# Tuning an antibody Fv against an L7Ae-like protein

The target was the ribosomal protein L7Ae-like protein of *Lentibacillus amyloliquefaciens*. The site spanned several helices, a short stretch of strand and a glycine-containing loop.

Target sequence: MSYEKVTRLQSELIIGTKQTLKAIKHGAVSEVFVADDADRQITQKVENLAQESGVPYHRVDSKRKLGAACGIDVGAAVVAVKQ

Starting Fv: VH: QVQLVQSGAEVKKPGSSVKVSCKASGGTFSIPTTGWVRQAPGQGLEWVGSVLPIFDTTNYARKFQGRVTITADKSSNIAYMELTSLRFEDTAVYYCARRDLVIIDEDGIEYDNTTPVWGQGTTVTVSS VL: QSALTQPPSASGSPGQSVTISCTGTYNDIGLGNFVSWYQQHAGKVPKLMIFEVSKRPSGVPDRFSGSKSGNTASLTVSGLQAEDEADYYCSSIDFDTAQRVFGGGTKLTVL

The predicted pose of the binder on its target:
Amino acid sequence: MSYEKVTRLQSELIIGTKQTLKAIKHGAVSEVFVADDADRQITQKVENLAQESGVPYHRVDSKRKLGAACGIDVGAAVVAVKQ
Amino acid sequence: QVQLVQSGAEVKKPGSSVKVSCKASGGTFSIPTTGWVRQAPGQGLEWVGSVLPIFDTTNYARKFQGRVTITADKSSNIAYMELTSLRFEDTAVYYCARRDLVIIDEDGIEYDNTTPVWGQGTTVTVSS
Amino acid sequence: QSALTQPPSASGSPGQSVTISCTGTYNDIGLGNFVSWYQQHAGKVPKLMIFEVSKRPSGVPDRFSGSKSGNTASLTVSGLQAEDEADYYCSSIDFDTAQRVFGGGTKLTVL
């Protein structure tokens, strides 16, 4: 499951849209997780850049669950795995 | 060193509302994750909810859904918790706490904020 | 309601080791969830002793250690000292509900 992978990668995560966009531009991201219930204008930007940069991305259904998988008790719209 | 200073004690009637503030000072003021935890007299810790202003996200304990609003003013480093429709069982000390393990960086620098800081607590007493 | 089950009390003599359990479900402990432990002396604010299952914040003595197996997290206090007498709470985030949960607390008495 996509959420379980995020939980297992703990200290290898970049949390947040702005941080993820910067990290993709610097070639520092191996894959991205994007929540379907987040603002599509924001998440579409991440998906587009990931696609342009050859970085795989995965959609998950809940930003609250994505945050929980990262060990935070608020939602996260975007989480990236460090390369 | 970061300090969290909360607003003063409140005595409220059932059915009213309370708004508790939590101001961060000292240290770096890049956006704190703020959690709210309460403790009724002689009882354990109970999570109320949390806010992370940089992601514009909140999360509330199910028990408080519909009665609690947690906000943060990024420019002033103040977080707020408002609880409405107060009941006698809402009598508790309400703590704000800066969350451990949030990496927040506008400039690409990793920032490890694992040192937890708690406010001094705000006693809310609901009494007729 | 505590979602996480802790023994209501624990005790030990100075110099001994005491282990406090925190039992939950697959979704709140067993899935690889982060677990935190808080110490609270009477009349004081809580203090984080362990985060991410087994890590200690700066300033916490290494005689406090954390671990997890299956759906149970454990806090071990070795070399027990009088100042360790306090209430101890575990906490995690339930993956399915995204709710932060606390254990009911354990009163540690140093004999």

All structures and effects on binding described here came from computation, not experiment. Numbering is sequential along each chain. Binder residues are marked heavy or light, and all others belong to the target.

## Trial 1

Heavy Leu52Ile, Phe55Tyr and Gly108Met together were inferior to the starting design by the score. Heavy Leu52 had rested on target Val74 and heavy Phe55 on Ile15 and Gly16, while heavy Gly108 grazed Gln19. The variant could not be placed reliably, so its contacts were unknown.

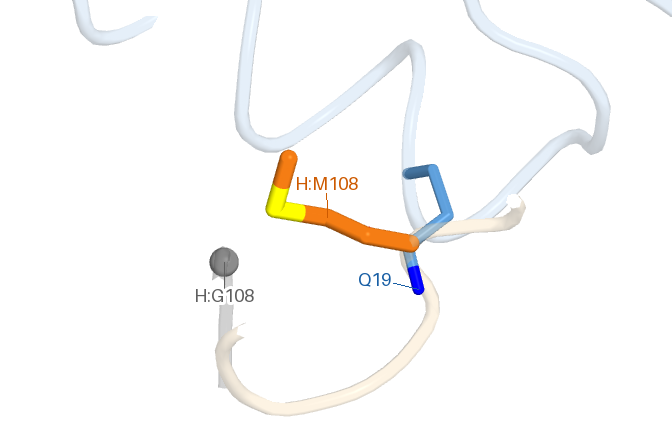
Heavy Gly108Met overlaid on the earlier pose near target Gln19, with the old residue gray, the new orange and the target blue. Each close-up shows one of several predicted models, with close polar atoms joined by dashes; only those that persist from model to model count as bonds in the text.

## Trial 2

Heavy Glu110Trp with light Ile93Asn was computed to be unfavorable. Heavy Glu110 had formed a salt bridge with target Lys82, and light Ile93 had lain against Ala68, Gly71, Ile72 and Asp73. No dependable pose emerged, but losing the charge or making that packing site polar could each have been costly.

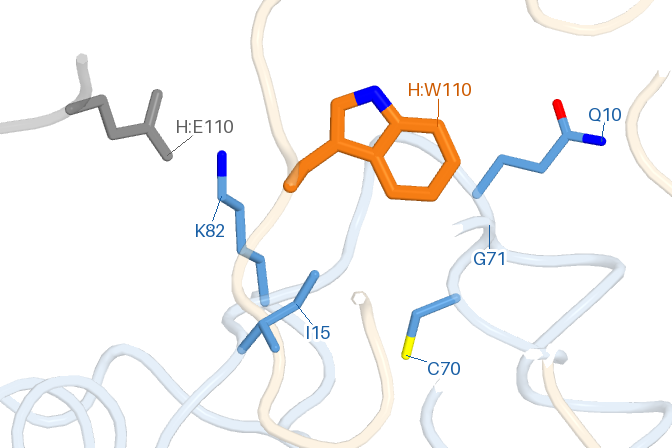
Heavy Glu110Trp overlaid on the earlier pose, with target Gln10, Ile15 and Lys82.

## Trial 3

Heavy Phe55Tyr and Thr57Ser were predicted to destabilize the complex. The original residues had met target Ile15 and Gly16, and Gly75, respectively; the new arrangement was uncertain. Having appeared in two setbacks, the tyrosine's added hydroxyl was a suspect, though it was never tested alone.

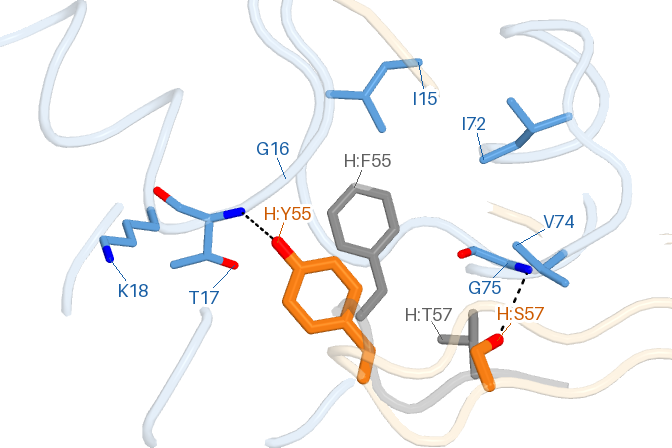
Heavy Phe55Tyr and Thr57Ser with target Ile15, Gly16, Val74 and Gly75.

## Trial 4

Heavy Phe55Leu with light Leu31Phe was superior by the score and became the best design so far. Heavy Leu55 kept target Ile15 but released Gly16, and heavy Asn59 gained Val74. Light Phe31 reached Tyr3, Glu4 and Thr7, where leucine had met only Glu4. The ring's broader coverage of this helix plausibly helped, although the mutations were not separated.

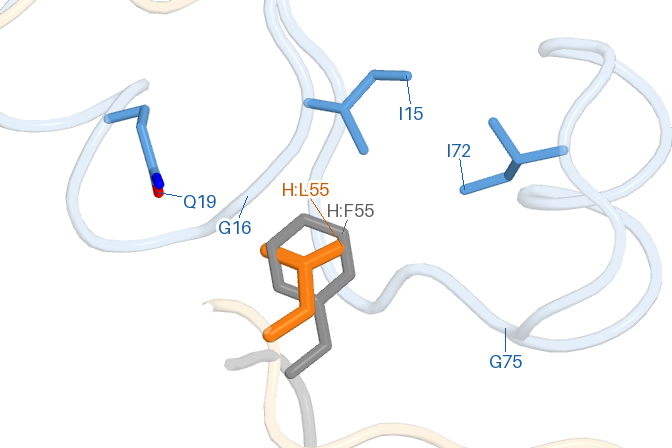
Heavy Phe55Leu with target Ile15, Gly16 and Gln19.

## Trial 5

Heavy Thr58Ala and Ile104Tyr were computed to be roughly neutral and were not kept. Heavy position 58 only brushed target Arg64 and Val74 either way. Heavy Tyr104 retained Ile14 and added Ala28, and heavy Leu55 gained Ala76, but heavy Thr57 lost Val74. The gains and the loss may have cancelled.

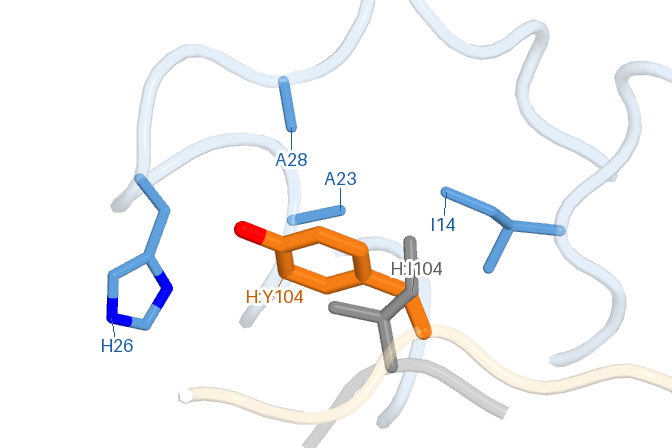
Heavy Ile104Tyr with target Ile14, Ala23, His26 and Ala28.

## Trial 6

Heavy Ser50Gly with light Ala98Ser and Arg100Phe was predicted to destabilize the complex severely. Target Asp73 had held a hydrogen bond with heavy Ser50 and a salt bridge with light Arg100, while light Ala98 sat against Arg64. The variant had no trustworthy pose. Stripping two partners from one carboxylate seemed the likeliest cause, since an unpaired charge is expensive to bury.

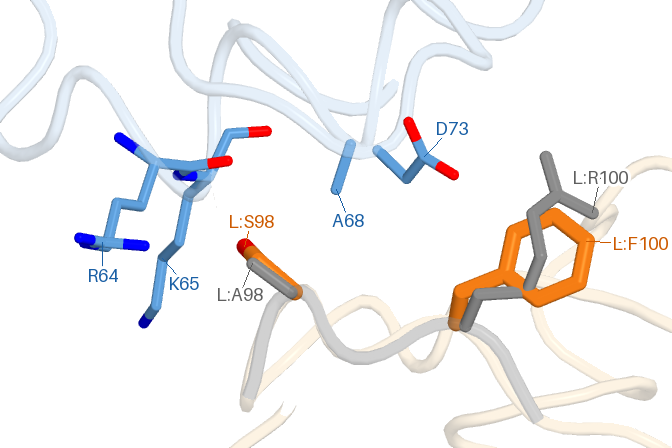
Light Ala98Ser and Arg100Phe overlaid on the earlier pose, with target Arg64 and Asp73.

## Trial 7

Heavy Thr57Ile and Glu106Asp with light Asp96Ser were far inferior by the score. Heavy Thr57 had touched target Val74 and hydrogen-bonded to the Gly75 backbone. Heavy Glu106 had met Lys22 and bonded through its backbone to His26, and light Asp96 had paired with Lys65. With the new pose unresolved, the lost hydroxyl and salt bridge were only candidate explanations.

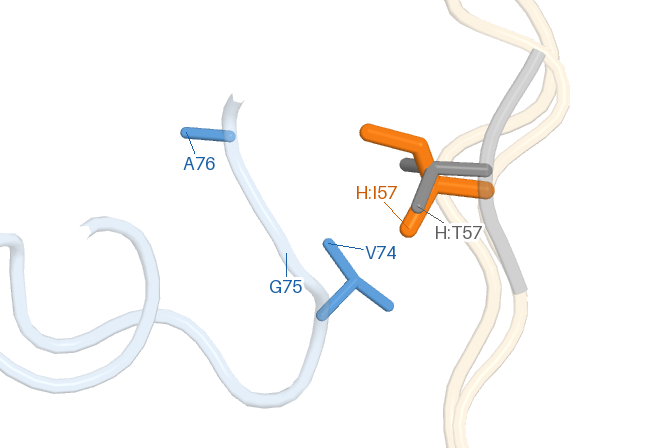
Heavy Thr57Ile with target Val74, Gly75 and Ala76.

## Trial 8

Heavy Asp105Glu with light Phe31His was computed to be unfavorable. Heavy Asp105 had scarcely reached target Lys22, whereas light Phe31 had covered Tyr3, Glu4 and Thr7. A smaller, more polar ring may have suited that surface less, but the model was too uncertain to show it.

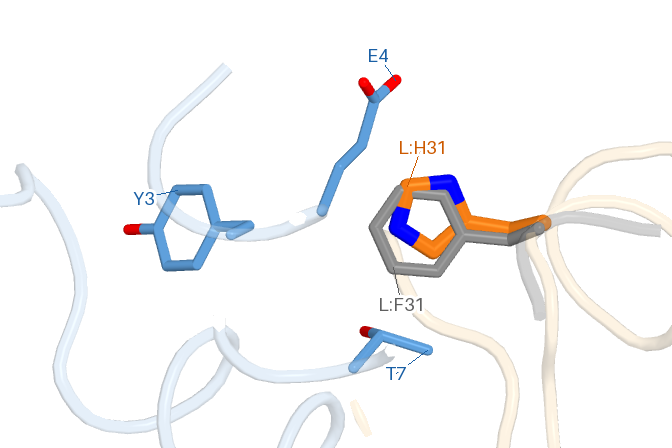
Light Phe31His with target Tyr3, Glu4 and Thr7.

## Trial 9

Heavy Thr57His, Val102Gly and Glu106Leu were computed to be strongly unfavorable. Heavy Val102 had made no lasting target contact, heavy Glu106 had engaged Lys22 and His26, and heavy Thr57 had fitted against Val74 and Gly75. No clear placement resulted. Histidine may have crowded the target loop, or glycine may have loosened CDR-H3.

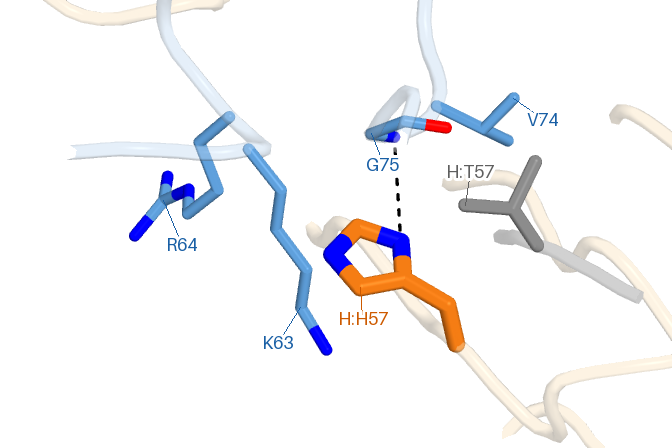
Heavy Thr57His with target Arg64, Val74 and Gly75.

## Trial 10

Heavy Thr57Ser and Tyr111Phe were predicted to stabilize the complex, and both were carried forward. Serine preserved the packing against target Val74 and the hydrogen bond to the Gly75 backbone. Heavy Phe111 just reached Gly71 and Ile72, where tyrosine had no persistent contact. These small changes did not clearly explain the gain, but serine's acceptance here cast further suspicion on heavy Phe55Tyr in trial 3.

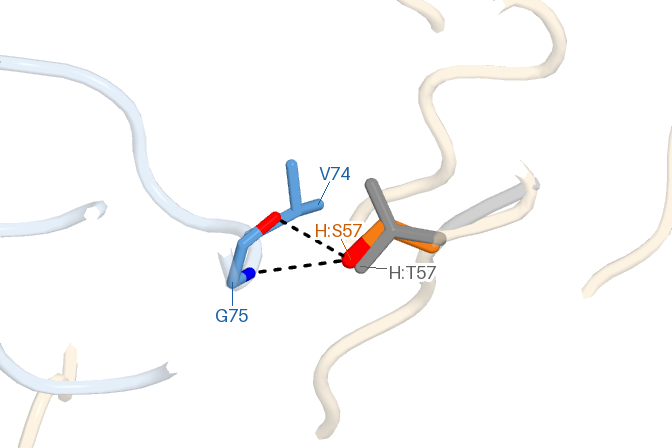
Heavy Thr57Ser with target Val74 and Gly75.

## Trial 11

Heavy Leu52Phe and Glu106Gly with light Thr97Glu were computed to be favorable, giving a new best design so far. Heavy Phe52 spanned target Ile72 as well as Val74. Heavy Gly106 gave up packing against His26 and only skimmed Lys22, while light position 97 remained without steady contact. The larger hydrophobic footprint was the most plausible contributor.

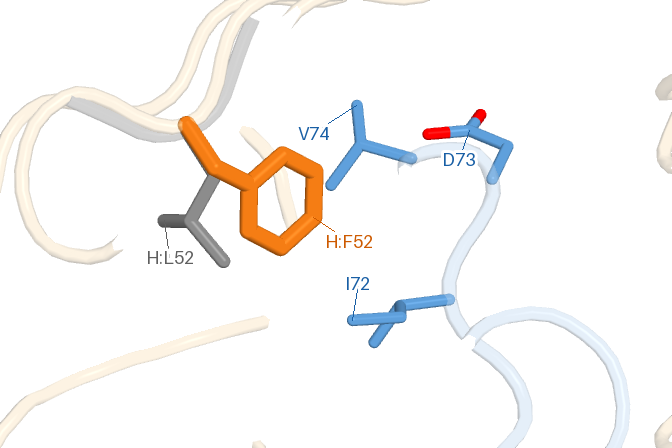
Heavy Leu52Phe with target Ile72, Asp73 and Val74.

## Trial 12

Heavy Phe52Leu and Asp107Glu were inferior by the score. Leucine kept target Val74 but lost Ile72. Heavy position 107 exchanged a salt bridge with Lys22 for contact with His26, and heavy Arg99 lost its bridge to Asp73. This fitted a benefit from the aromatic ring without isolating it.

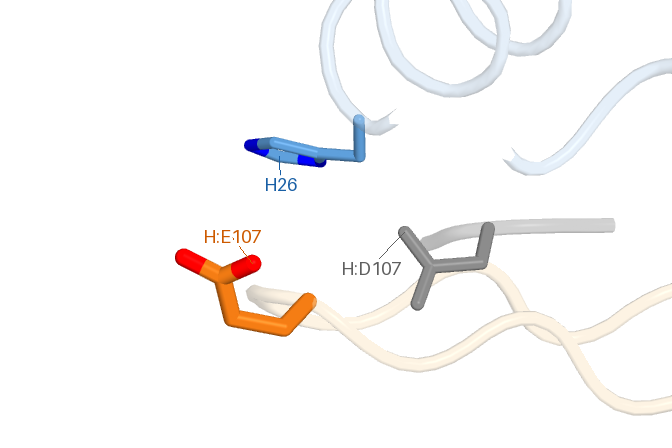
Heavy Asp107Glu with target His26, the old binder overlaid on the new pose.

## Trial 13

Heavy Phe52Leu and Ser57Lys were predicted to destabilize the complex greatly. They removed the ring lying over target Ile72 and Val74 and the small residue bonded to the Gly75 backbone. No reliable pose remained. The steeper fall than in trial 12, which shared the leucine, suggested that a long, charged side chain fitted poorly at heavy position 57.

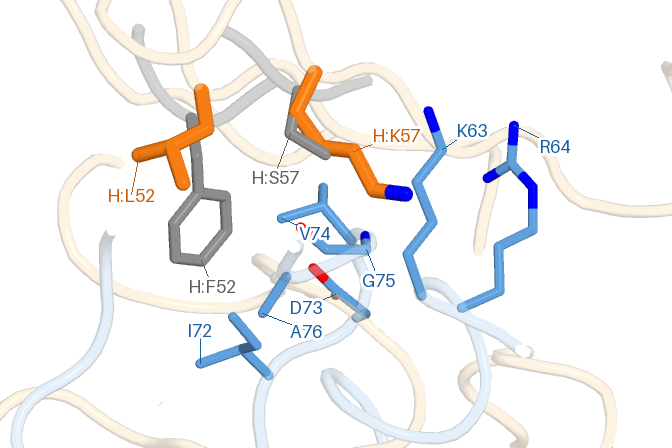
Heavy Phe52Leu and Ser57Lys overlaid on the earlier pose, with target Arg64, Ile72, Val74 and Gly75.

## Trial 14

Heavy Ile109Lys with light Phe34Arg was about level by the score and was not adopted. Lysine lost the contact with target Ile15, while arginine kept Gln10, added a hydrogen bond to it and reached Gly71. Heavy Ile104 gained Ile14 and Lys82, and heavy Arg99 lost its Asp73 bridge, apparently an even trade overall.

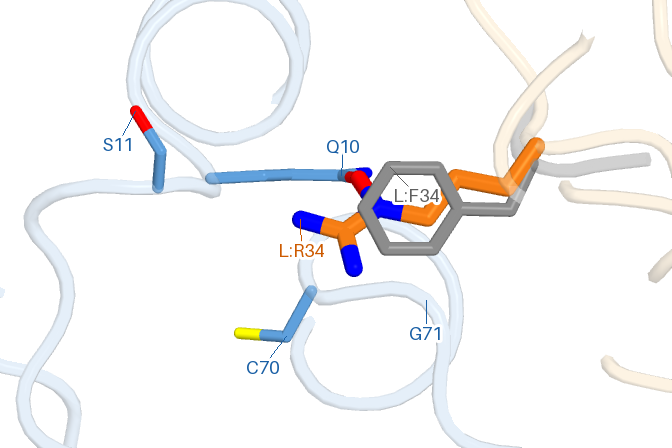
Light Phe34Arg with target Gln10, Ser11, Cys70 and Gly71.

## Trial 15

Heavy Asn59Arg, Arg99Leu and Gly108Tyr were computed to be highly unfavorable. Heavy Asn59 had hydrogen-bonded to target Arg64 and the Asp73 backbone while touching Val74. Heavy Arg99 had paired with Asp73, and heavy Gly108 had grazed Ile14 and Gln19. The new geometry was uncertain; repulsion from target Arg64, lost polar bonds or tyrosine's bulk could all have contributed.

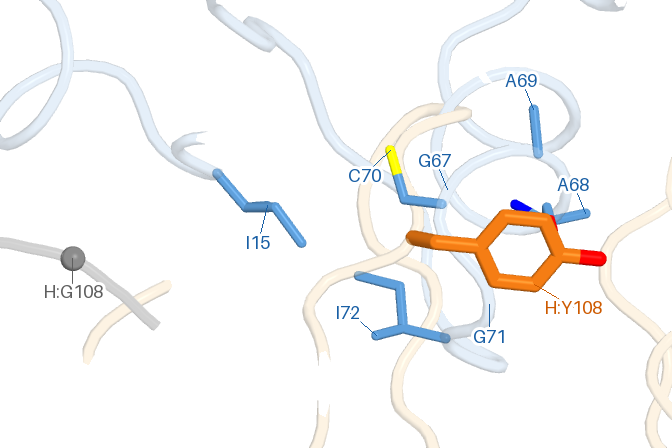
Heavy Gly108Tyr overlaid on the earlier pose, with target Ile15, Cys70, Gly71 and Ile72.

## Trial 16

Heavy Phe52Tyr and Ile54Leu were predicted to leave stability about unchanged, so the best design so far stood. Tyrosine covered target Ile72 and Val74 as phenylalanine had, suggesting that either ring could serve. Heavy Leu54 turned a glancing contact with Gln19 into packing, while heavy Arg99 lost its bridge to Asp73.

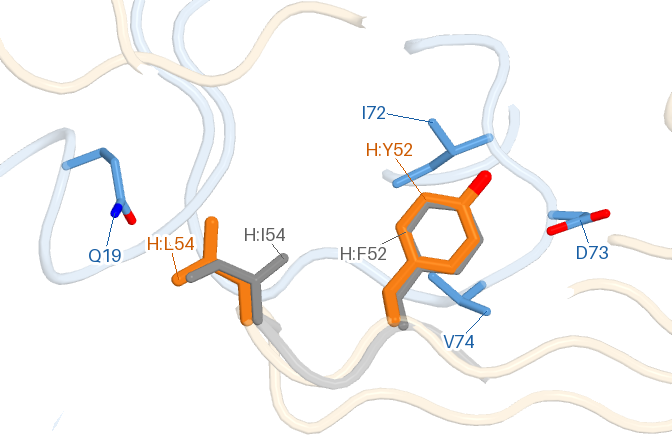
Heavy Phe52Tyr and Ile54Leu with target Gln19, Ile72 and Val74.

## Trial 17

Heavy Ile109Asp with light Ala98Asp was much inferior by the score. The original nonpolar side chains had lain against target Ile15 and Arg64, respectively, and the variant could not be positioned with confidence. Stripping water from new carboxylates may have cost more than any attraction to Arg64 repaid.

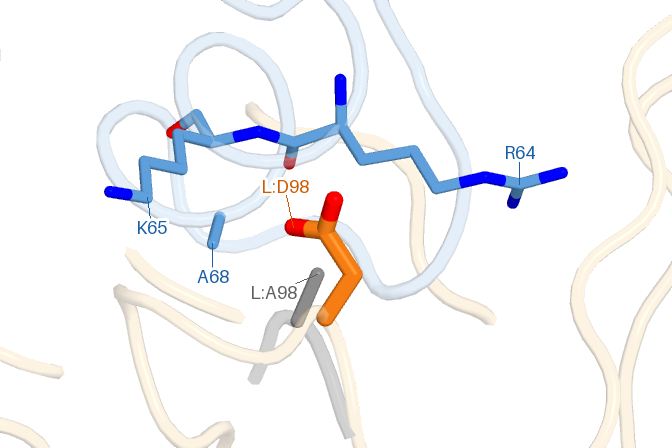
Light Ala98Asp overlaid on the earlier pose, with target Arg64, Lys65 and Ala68.

## Trial 18

Heavy Gly108Ala and Ile109Leu were predicted to stabilize the complex and were retained. The faint contacts of heavy position 108 shifted from target Ile14 and Gln19 to Leu13, Ile14 and Lys82. Heavy position 109 moved from Ile15 to Gln19, and heavy Arg99 lost its Asp73 bridge. The contacts offered no clear explanation, though alanine may have steadied CDR-H3.

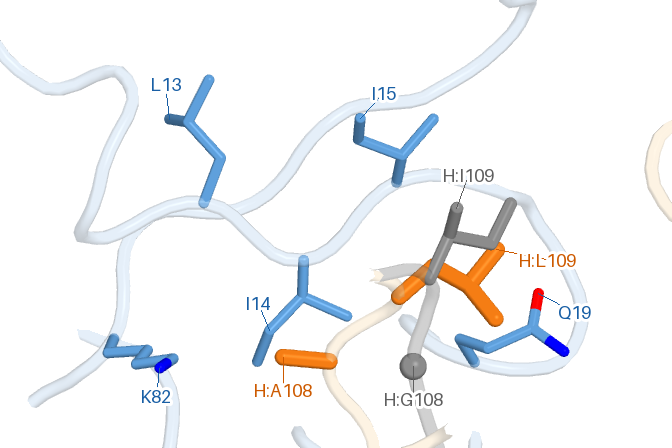
Heavy Gly108Ala and Ile109Leu with target Leu13, Ile14, Ile15, Gln19 and Lys82.

## The final design

The design from trial 18 was the best overall, far superior to the start by the score and with a confidently predicted interface. It carried heavy Leu52Phe, Phe55Leu, Thr57Ser, Glu106Gly, Gly108Ala, Ile109Leu and Tyr111Phe, plus light Leu31Phe and Thr97Glu.

Final Fv: VH: QVQLVQSGAEVKKPGSSVKVSCKASGGTFSIPTTGWVRQAPGQGLEWVGSVFPILDSTNYARKFQGRVTITADKSSNIAYMELTSLRFEDTAVYYCARRDLVIIDGDALEFDNTTPVWGQGTTVTVSS VL: QSALTQPPSASGSPGQSVTISCTGTYNDIGFGNFVSWYQQHAGKVPKLMIFEVSKRPSGVPDRFSGSKSGNTASLTVSGLQAEDEADYYCSSIDFDEAQRVFGGGTKLTVL

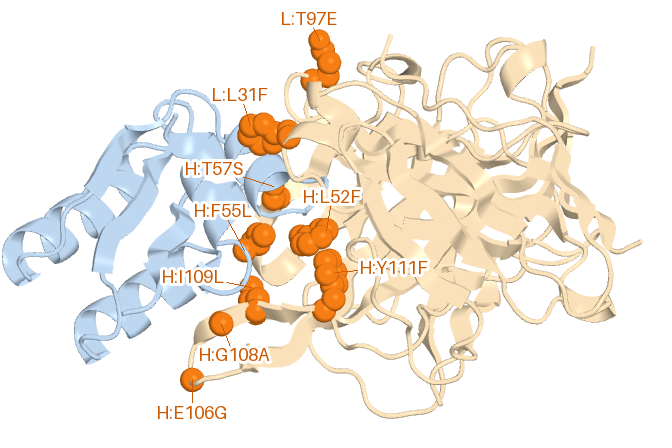
The final complex, with the target pale blue, the binder pale orange and side chains that differ from the start as orange spheres.

## What the target wanted

The predictions favored close polar and nonpolar complementarity around the target loop from Gly71 to Gly75. Target Asp73 was held by the hydroxyl of heavy Ser50, the charge of light Arg100 and, at its backbone, the amide of heavy Asn59, with heavy Trp47 and light Ile93 alongside. The further bridge from heavy Arg99 appeared dispensable. Target Ile72 and Val74 suited an aromatic ring at heavy position 52, and heavy Phe111 also met Ile72. Heavy position 57 did best with a small hydroxyl side chain bonded to the Gly75 backbone.

Around that core, the favored design laid light Phe31, Phe34 and Phe95 on and beside the target helices, heavy Leu55 on Ile15, heavy Leu109 on Gln19 and the small light Ala98 on Arg64. Light Asp96 and heavy Asp107 paired with target Lys65 and Lys22, respectively, and light Tyr26 hydrogen-bonded to Glu4.

Because mutations always came in groups, the cautions remain inferences. The predictions disfavored designs that removed the core partners of target Asp73, enlarged heavy position 57, or placed tyrosine at heavy 55 or bulk at heavy 108. They also disfavored those with more polar residues at light 31, 93 or 98, or aspartate at heavy 109.